Engineer: A tryptophan on a strand, with two cysteines and several lysines nearby, marks this site on an ArsR/SmtB family metalloregulator transcription factor. The target sequence is: MHNSTEQLLDHILQAGICSKADLEGSSKLLRTFEDPVKEDEIRNTEKKIKALSDATRLKIFLLILRGEKCVCEIEYLFKIPQSTVSRNLGILENSGLIRKRKKGKWVYYSINDSNFGDFMKRTCGVE

The starting design, a 91-residue minibinder, is: GLTPEEQEKIDHFANNVANSSEDPEDKKEMSKAGQALKKAAEAGAPLTRENVLRYARKLGLDVTAEDADDIIDLFKRVFPDLMEALEARNQ

Predicted structure:
């Protein structure tokens, strides 16, 4: 089994295509993906990226980064129906990017993942 | 009174404030406070706890002091420039 892989690696190294250190570094990275804990972290990151893969939803997320918001604030600022706002907030919440909390009778949404928020602010060129 | 644009903002706020709540009873109570705030604004009254409660009583609506404070704070969040303009008219 490993004999074929070992022969290929020997040919690659002897051909000067890449260094042994480069191959070992790449192999080490791939082995980390076999760790169930690391695989879960990758999947959680994937969920967050997918949650932000819509322009309106990204703008809503960027707005919430400036401070907690309620549905009616977002509805007014974006001029979109409540059902659309609630759907987008649900997607962002399920991804772990934002969280909701109740203040009296009102529901507010705030940032849950500030590191991902800072990354997106820099990427989108907003403050 | 209110300009047509200001009236539209007040109407929108009052009609949609309940959307910021999930519980049906809370939605009902938020709507009452929103209507009281709308009535106060339409009357040219300062948007204060006292006036929201006064106009709630005129409408026959049971609005708590806490809900009056909260609806005013929420209105400031949504329409800070309008709130500032209305406050200026009452000075």
């Amino acid at each position: 089994m490993h004999n074929s892989t070992e022969q290929l690696l020997d040919h690659i190294l002897q051909a000067g295509i890449c260094s042994k250190a480069d191959l070992e570094g790449s192999s080490k990275l791939l082995r980390t993906f076999e760790d169930p804990v690391k695989e879960d972290e990758i999947r959680n990151t994937e969920k967050k990226i997918k949650a932000l893969s819509d322009a309106t939803r990204l703008k809503i997320f960027l707005l919430i980064l400036r401070g907690e918001k309620c549905v009616c604030e977002i509805e007014y600022l974006f001029k979109i129906p409540q059902s659309t706002v609630s759907r987008n907030l649900g997607i962002l919440e399920n991804s772990g990017l934002i969280r909701k909390r109740k203040k009296g009778k009102w529901v507010y949404y705030s940032i849950n993942d500030s590191n991902f928020g800072d990354f997106m602010k820099r990427t989108c060129g907003v403050e | 009174g209110l300009t047509p644009e200001e009236q539209e903002k007040i109407d929108h706020f009052a009609n949609n404030v309940a959307n910021s709540s999930e519980d049906p009873e809370d939605k009902k109570e938020m709507s009452k406070a929103g209507q009281a705030l709308k009535k106060a604004a339409e009357a040219g009254a300062p948007l204060t706890r006292e006036n929201v409660l006064r106009y709630a009583r005129k409408l026959g609506l049971d609005v708590t002091a806490e809900d009056a404070d909260d609806i005013i704070d929420l209105f400031k969040r949504v329409f800070p420039d309008l709130m500032e303009a209305l406050e200026a008219r009452n000075q």

Analyst: Every structure and outcome here is computed by a prediction model, with no binding measured. All mutations are in the binder, and each mutant is compared with the working design, the best one so far.

Engineer: What does H12V/E29M do? His12 in helix 1 rests on target Tyr76, and Glu29 in helix 2 forms a salt bridge with target Lys105.

Analyst: It is predicted to be neutral, so the starting design stays. Val12 has no lasting contact, and Met29 touches the lysine without pairing charges. Neither lost interaction seems essential.

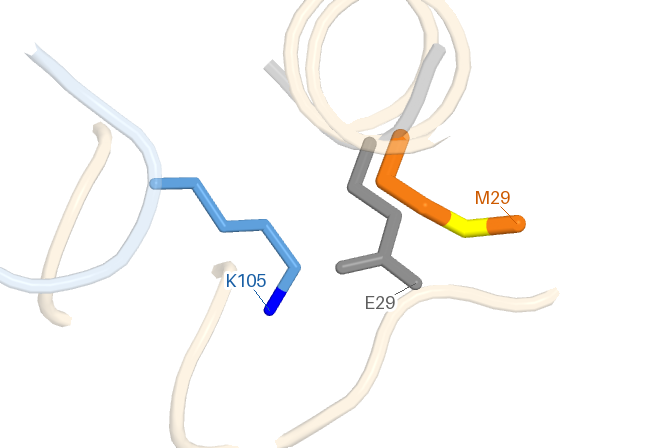
E29M beside target Lys105, with the old side chain gray, the new one orange and the target blue. The close-ups each come from a single predicted structure, whose polar contacts are dashed; only those that persist from model to model count as bonds in the text.

Engineer: And N16T/S20G, in helix 1? Asn16 grazes target Cys72 and Glu75. Ser20 sits against target Cys70 and hydrogen-bonds to the target backbone at Val71, Cys72 and Val107.

Analyst: The pair is predicted to be tolerated, without gain. Thr16 remains peripheral, and Gly20 keeps only the backbone-to-backbone bond with Val107. Binder Val17 gains target Trp106 as His12 leaves target Tyr76. The serine hydroxyl looks dispensable.

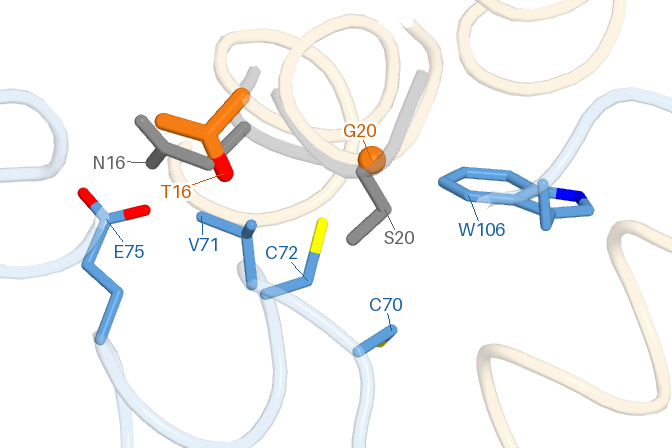
N16T/S20G with target Cys70, Val71, Cys72 and Glu75.

Engineer: How about N19V/S21L? Asn19 in helix 1 hydrogen-bonds to target Glu75 and touches Gln82, while loop residue Ser21 bonds to the backbone of target Lys105.

Analyst: This mutant is predicted to be damaging. Val19 meets target Val71, Cys72 and Gln82, and Leu21 meets target Lys105 and Trp106, but both hydrogen bonds go, as does binder Asp26's salt bridge to target Lys102. Nonpolar contact probably fails to repay those losses.

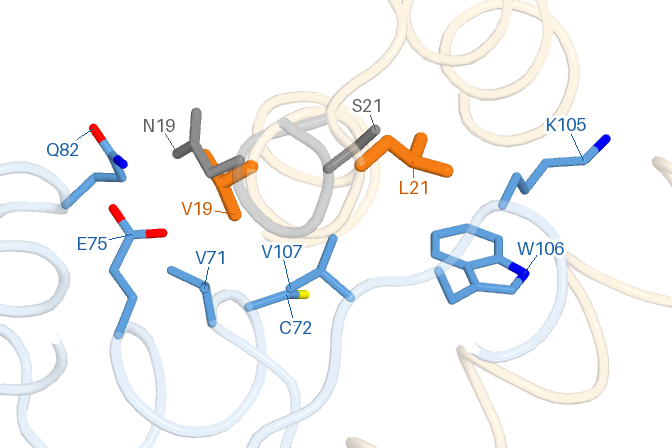
N19V/S21L with target Glu75, Gln82, Lys105 and Trp106.

Engineer: S20M/D26E changes the serine beside target Cys70, plus the helix 2 aspartate that pairs with target Lys102 and touches Lys105. How does it fare?

Analyst: It is predicted to be deleterious. Glu26 keeps the aspartate's contacts. Met20 spreads across target Cys70, Cys72, Trp106 and Tyr108 but loses two hydrogen bonds, and binder Ser21 and Glu22 each lose a contact. The added bulk may shift that loop.

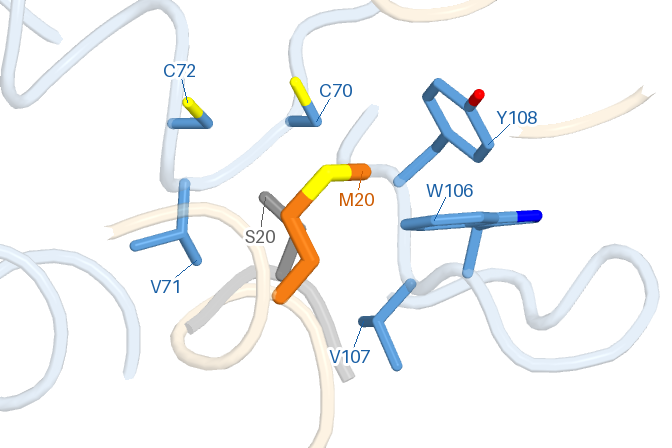
S20M with target Cys70, Cys72, Trp106 and Tyr108.

Engineer: What about N19H/V78K? Asn19 bonds to target Glu75, and Val78 in helix 4 leans on target Glu73.

Analyst: Together they are predicted to be damaging. His19 keeps the hydrogen bond, but Lys78 lies against target Tyr76 instead of Glu73, and binder Arg77 loses its salt bridge to target Glu68. A nearby acid apparently does not guarantee a lysine a partner.

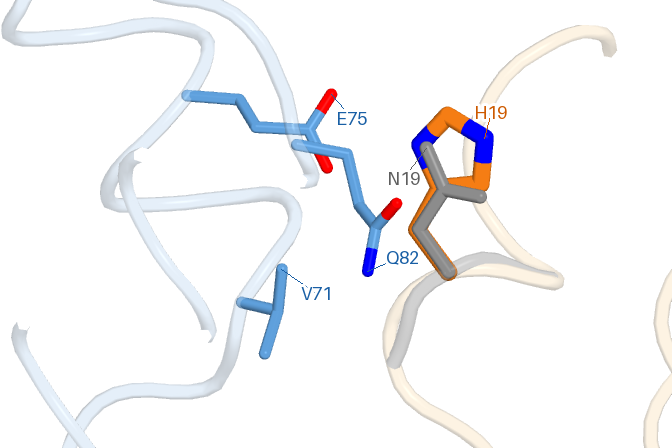
N19H with target Val71, Glu75 and Gln82.

Engineer: And K9I/D70T? Lys9 in helix 1 only brushes target Tyr76, as Asp70 in helix 4 does target Trp106.

Analyst: The prediction is neutral. Ile9 and Thr70 each settle more closely on the corresponding ring, but these contacts may be too peripheral to matter.

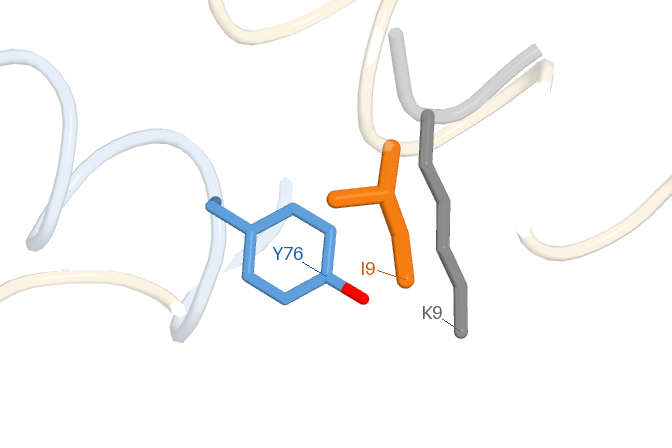
K9I beside target Tyr76.

Engineer: What happens with S20N/V78Y, replacing the serine on target Cys70 and the valine on target Glu73?

Analyst: That combination is predicted to be deleterious. Asn20 preserves the serine's hydrogen bonds, Tyr78 still meets Glu73, and both add packing against target Cys72. The contacts do not explain the decline, though crowding is possible.

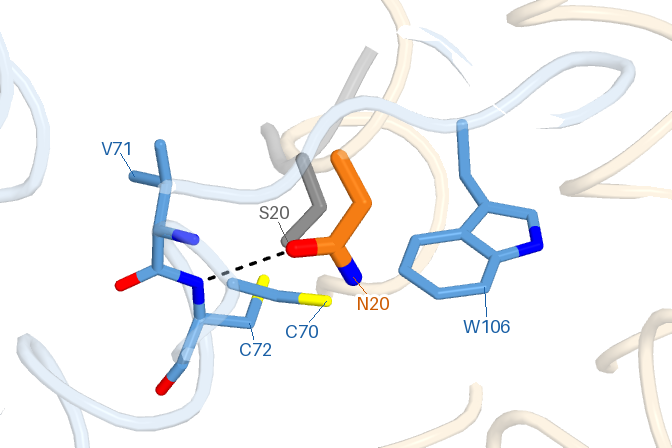
S20N with target Cys70, Val71, Cys72 and Trp106.

Engineer: And S20Y/D67L? Ser20 bonds to the target backbone, and Asp67 in helix 4 pairs with target Lys105.

Analyst: It is predicted to be severely damaging. No reliable binding arrangement emerges, so new contacts cannot be described. A ring may not fit at position 20, and leucine cannot form the salt bridge; either could contribute.

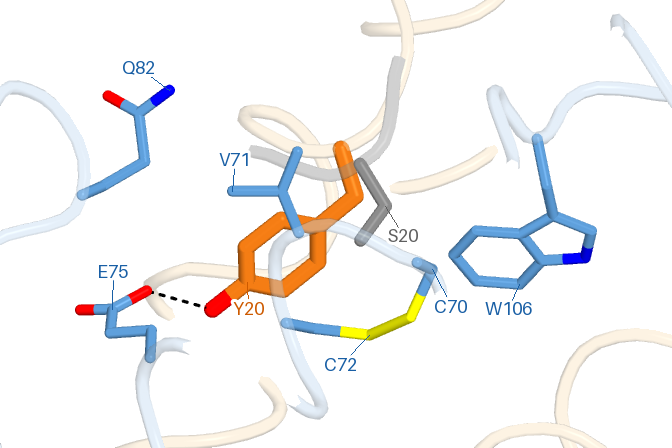
S20Y with target Cys70, Val71, Cys72 and Trp106.

Engineer: S20W/M30E alters that serine along with Met30, which touches target Lys105 from helix 2. What follows?

Analyst: A strongly deleterious effect is predicted, and the binder's placement is again uncertain. Tryptophan plausibly overfills the serine's space, although the new charge at position 30 may share the blame.

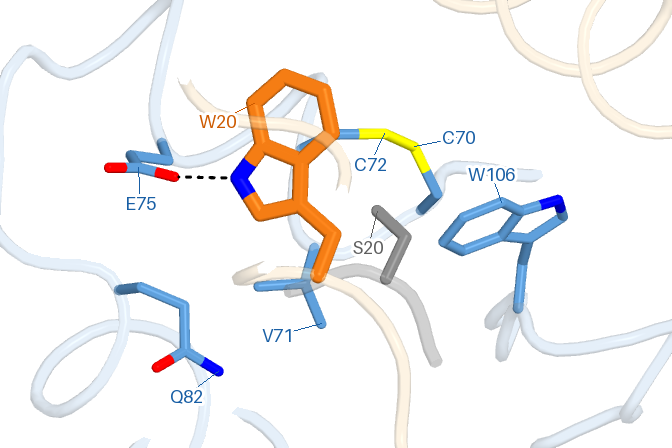
S20W with target Cys70, Val71, Cys72 and Trp106.

Engineer: How does N19H/V78L do, at the asparagine bonded to target Glu75 and the valine against target Glu73?

Analyst: It is predicted to be tolerated, with no advantage. His19 keeps the bond and Leu78 stays on Glu73, while binder Arg77 again loses target Glu68. Only position 78 separates this from N19H/V78K, which implicates the lysine there and suggests a preference for aliphatic side chains.

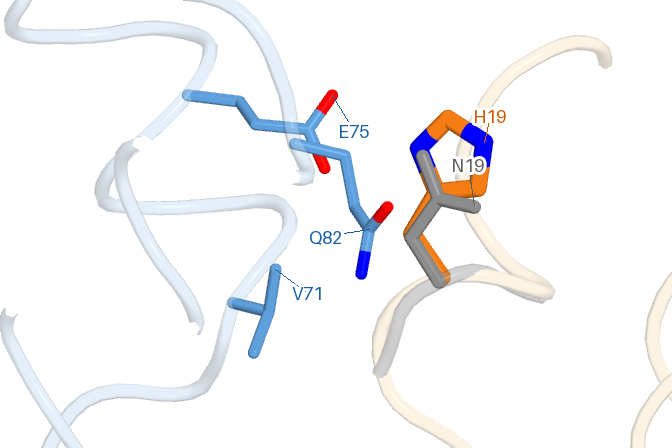
N19H beside target Glu75 and Gln82.

Engineer: What of I71M/R77Q, in helix 4? Ile71 has no stable target contact. Arg77 forms salt bridges with target Glu68 and Glu73 but lies near the like-charged target Lys103.

Analyst: This one is predicted to be neutral. Met71 reaches target Trp106, and Gln77 hydrogen-bonds to target Glu73 and the Glu68 backbone. New packing and reduced repulsion may offset the lost salt bridges.

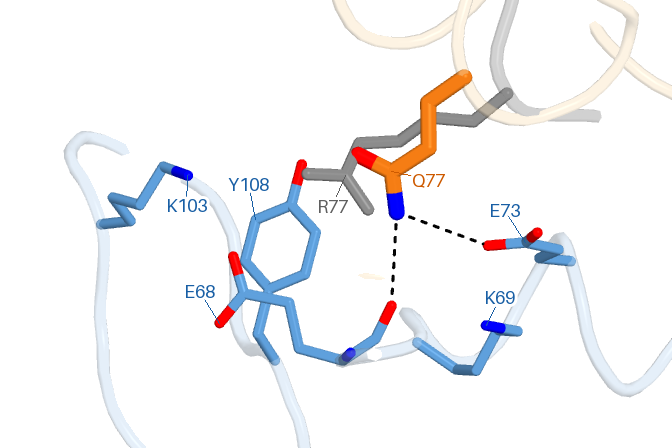
R77Q with target Glu68, Glu73 and Lys103.

Engineer: And the loop mutations E22R/F79R? Glu22 pairs with target Lys100 and touches Val107, while Phe79 rests on target Tyr76.

Analyst: They are predicted to be damaging, so the starting sequence remains the working design. Arg79 keeps Tyr76 and adds a hydrogen bond, but Arg22 loses steady contact with the target. Reversing the charge beside Lys100 is the likelier cause.

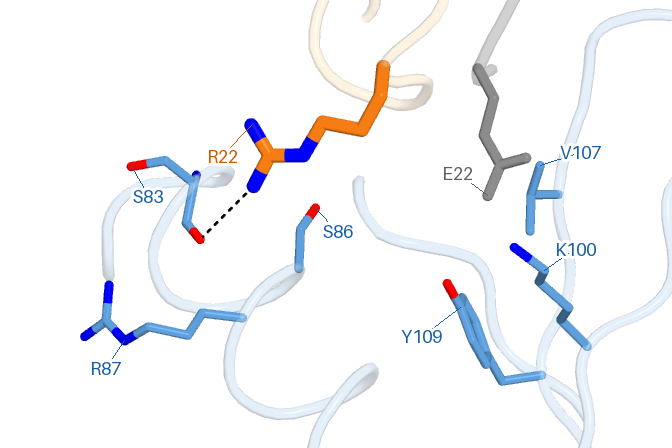
E22R with target Arg87, Lys100 and Val107.

Engineer: What does E29D/L74F do? Glu29 pairs with target Lys105, and Leu74 in helix 4 covers target Cys70, Cys72 and Trp106.

Analyst: It is predicted to be beneficial and becomes the working design. Asp29 retains the salt bridge, and Phe74 covers the same patch plus target Glu73. Binder Phe13 gains target Cys72 and Tyr76, and Val17 gains target Trp106, though Arg77 loses its bridge to target Glu68. The broader ring may seat both helices better, but neither mutation is seen alone.

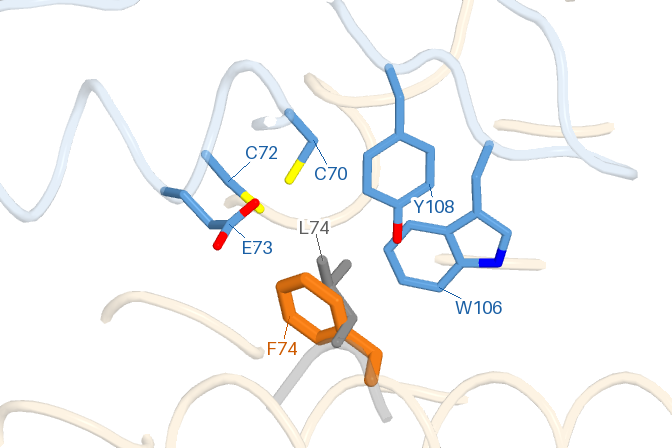
L74F with target Cys70, Cys72, Glu73 and Trp106.

Engineer: How about F13A/S20L? Phe13 in helix 1 now lies against target Cys72, Glu73 and Tyr76, and Ser20 touches target Trp106 as well as Cys70.

Analyst: The mutant is predicted to be highly deleterious, with no dependable bound structure. Removing a ring could leave a gap while leucine crowds position 20, and the two effects cannot be separated.

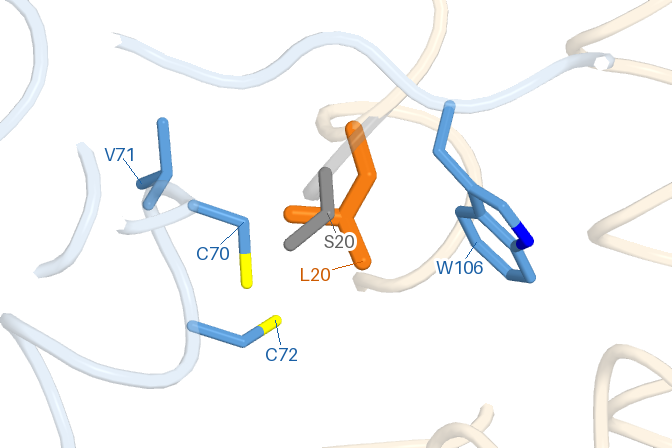
S20L with target Cys70, Val71, Cys72 and Trp106.

Engineer: And S20Y/D29Q, changing the same serine and the aspartate paired with target Lys105?

Analyst: This is predicted to be severely damaging. Tyr20 contacts target Val71, Cys72 and Trp106 and bonds to Glu75, while Gln29 scarcely reaches the lysine. Binder His12 and Phe13 both leave target Tyr76. Despite new salt bridges elsewhere, the tyrosine may be levering helix 1 out of place.

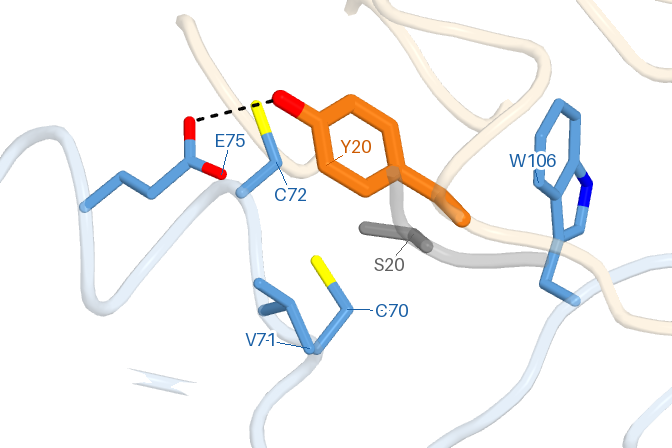
S20Y with target Val71, Cys72, Glu75 and Trp106.

Engineer: What about H12F/D73E? His12 now touches target Glu75 and Tyr76 and bonds to the Cys72 backbone. Binder Asp73, in helix 4, has no lasting target contact.

Analyst: The pair is predicted to be advantageous and joins E29D/L74F in the working design. Phe12 keeps the packing without the hydrogen bond, binder Glu73 makes no steady contact, and Ser21 loses its bond to target Lys105. A nonpolar ring may suit Tyr76 better than histidine or the shorter valine, though D73E could contribute indirectly.

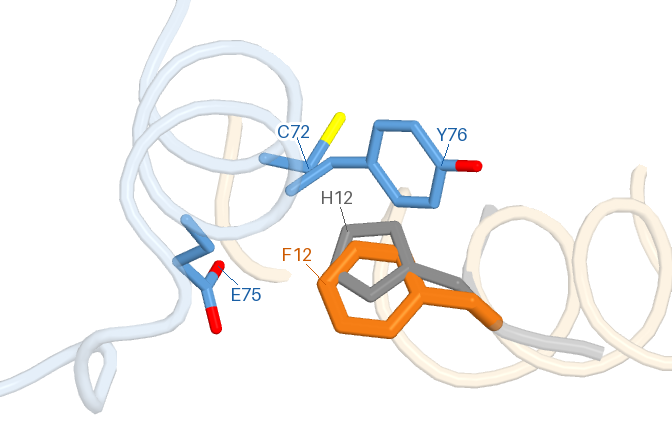
H12F with target Cys72, Glu75 and Tyr76.

Engineer: And K9Q/R77H? Lys9 now rests on target Tyr76, and Arg77 pairs with target Glu73 and hydrogen-bonds to target Tyr108.

Analyst: It is predicted to be deleterious and is not kept. Gln9 hydrogen-bonds to Tyr76, while His77 bonds to target Glu73 and touches Tyr108. The salt bridge goes, and binder Phe13 loses target Cys72 and Tyr76. Since a mutant containing R77Q is tolerated, lost packing may matter more than lost charge.

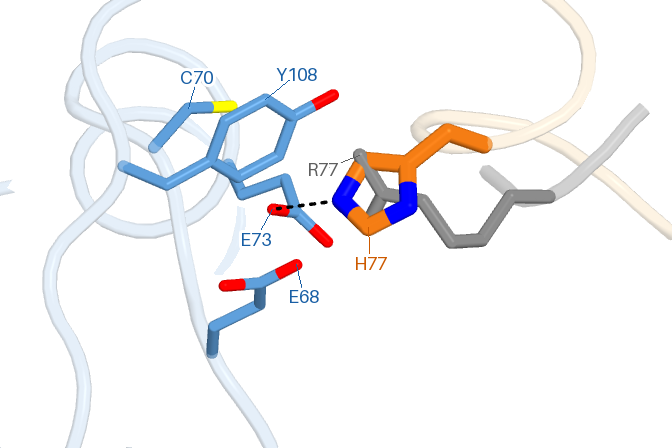
R77H with target Glu68, Glu73 and Tyr108.

Engineer: Which design is best overall?

Analyst: The one carrying H12F/E29D/D73E/L74F, which is predicted to be far better than the start and has a confidently modelled interface. Its sequence is: GLTPEEQEKIDFFANNVANSSEDPEDKKDMSKAGQALKKAAEAGAPLTRENVLRYARKLGLDVTAEDADDIIEFFKRVFPDLMEALEARNQ

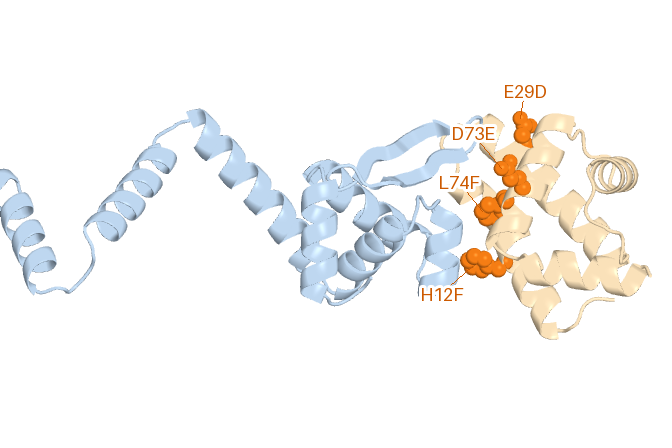
The final complex, with the target pale blue, the binder pale orange and the H12F/E29D/D73E/L74F side chains as orange spheres.

Engineer: So what does this target want from a binder?

Analyst: The predictions favor nonpolar cover over target Cys70, Cys72, Tyr76 and Trp106, supplied by aromatic rings at binder positions 12, 13 and 74, with support from Val17, Met30 and Ile71. They also favor serine or glycine at binder position 20, whose backbone bonds to target Val107. Every mutant with a larger residue there fares worse, although each carries a second mutation.

Around that core, the favored design sets acidic side chains against the target's lysines: binder Glu22 faces Lys100, Asp26 faces Lys102, and Asp29 and Asp67 face Lys105, though the charge at 29 appears dispensable. Binder position 19 suits a hydrogen-bonding partner for target Glu75, position 77 accepts arginine or glutamine, and position 78 takes valine or leucine. The predictions argue against bulk at 20, positive charge at 22 or 78, and trading the hydrogen bonds at 19 and 21 together for nonpolar contact.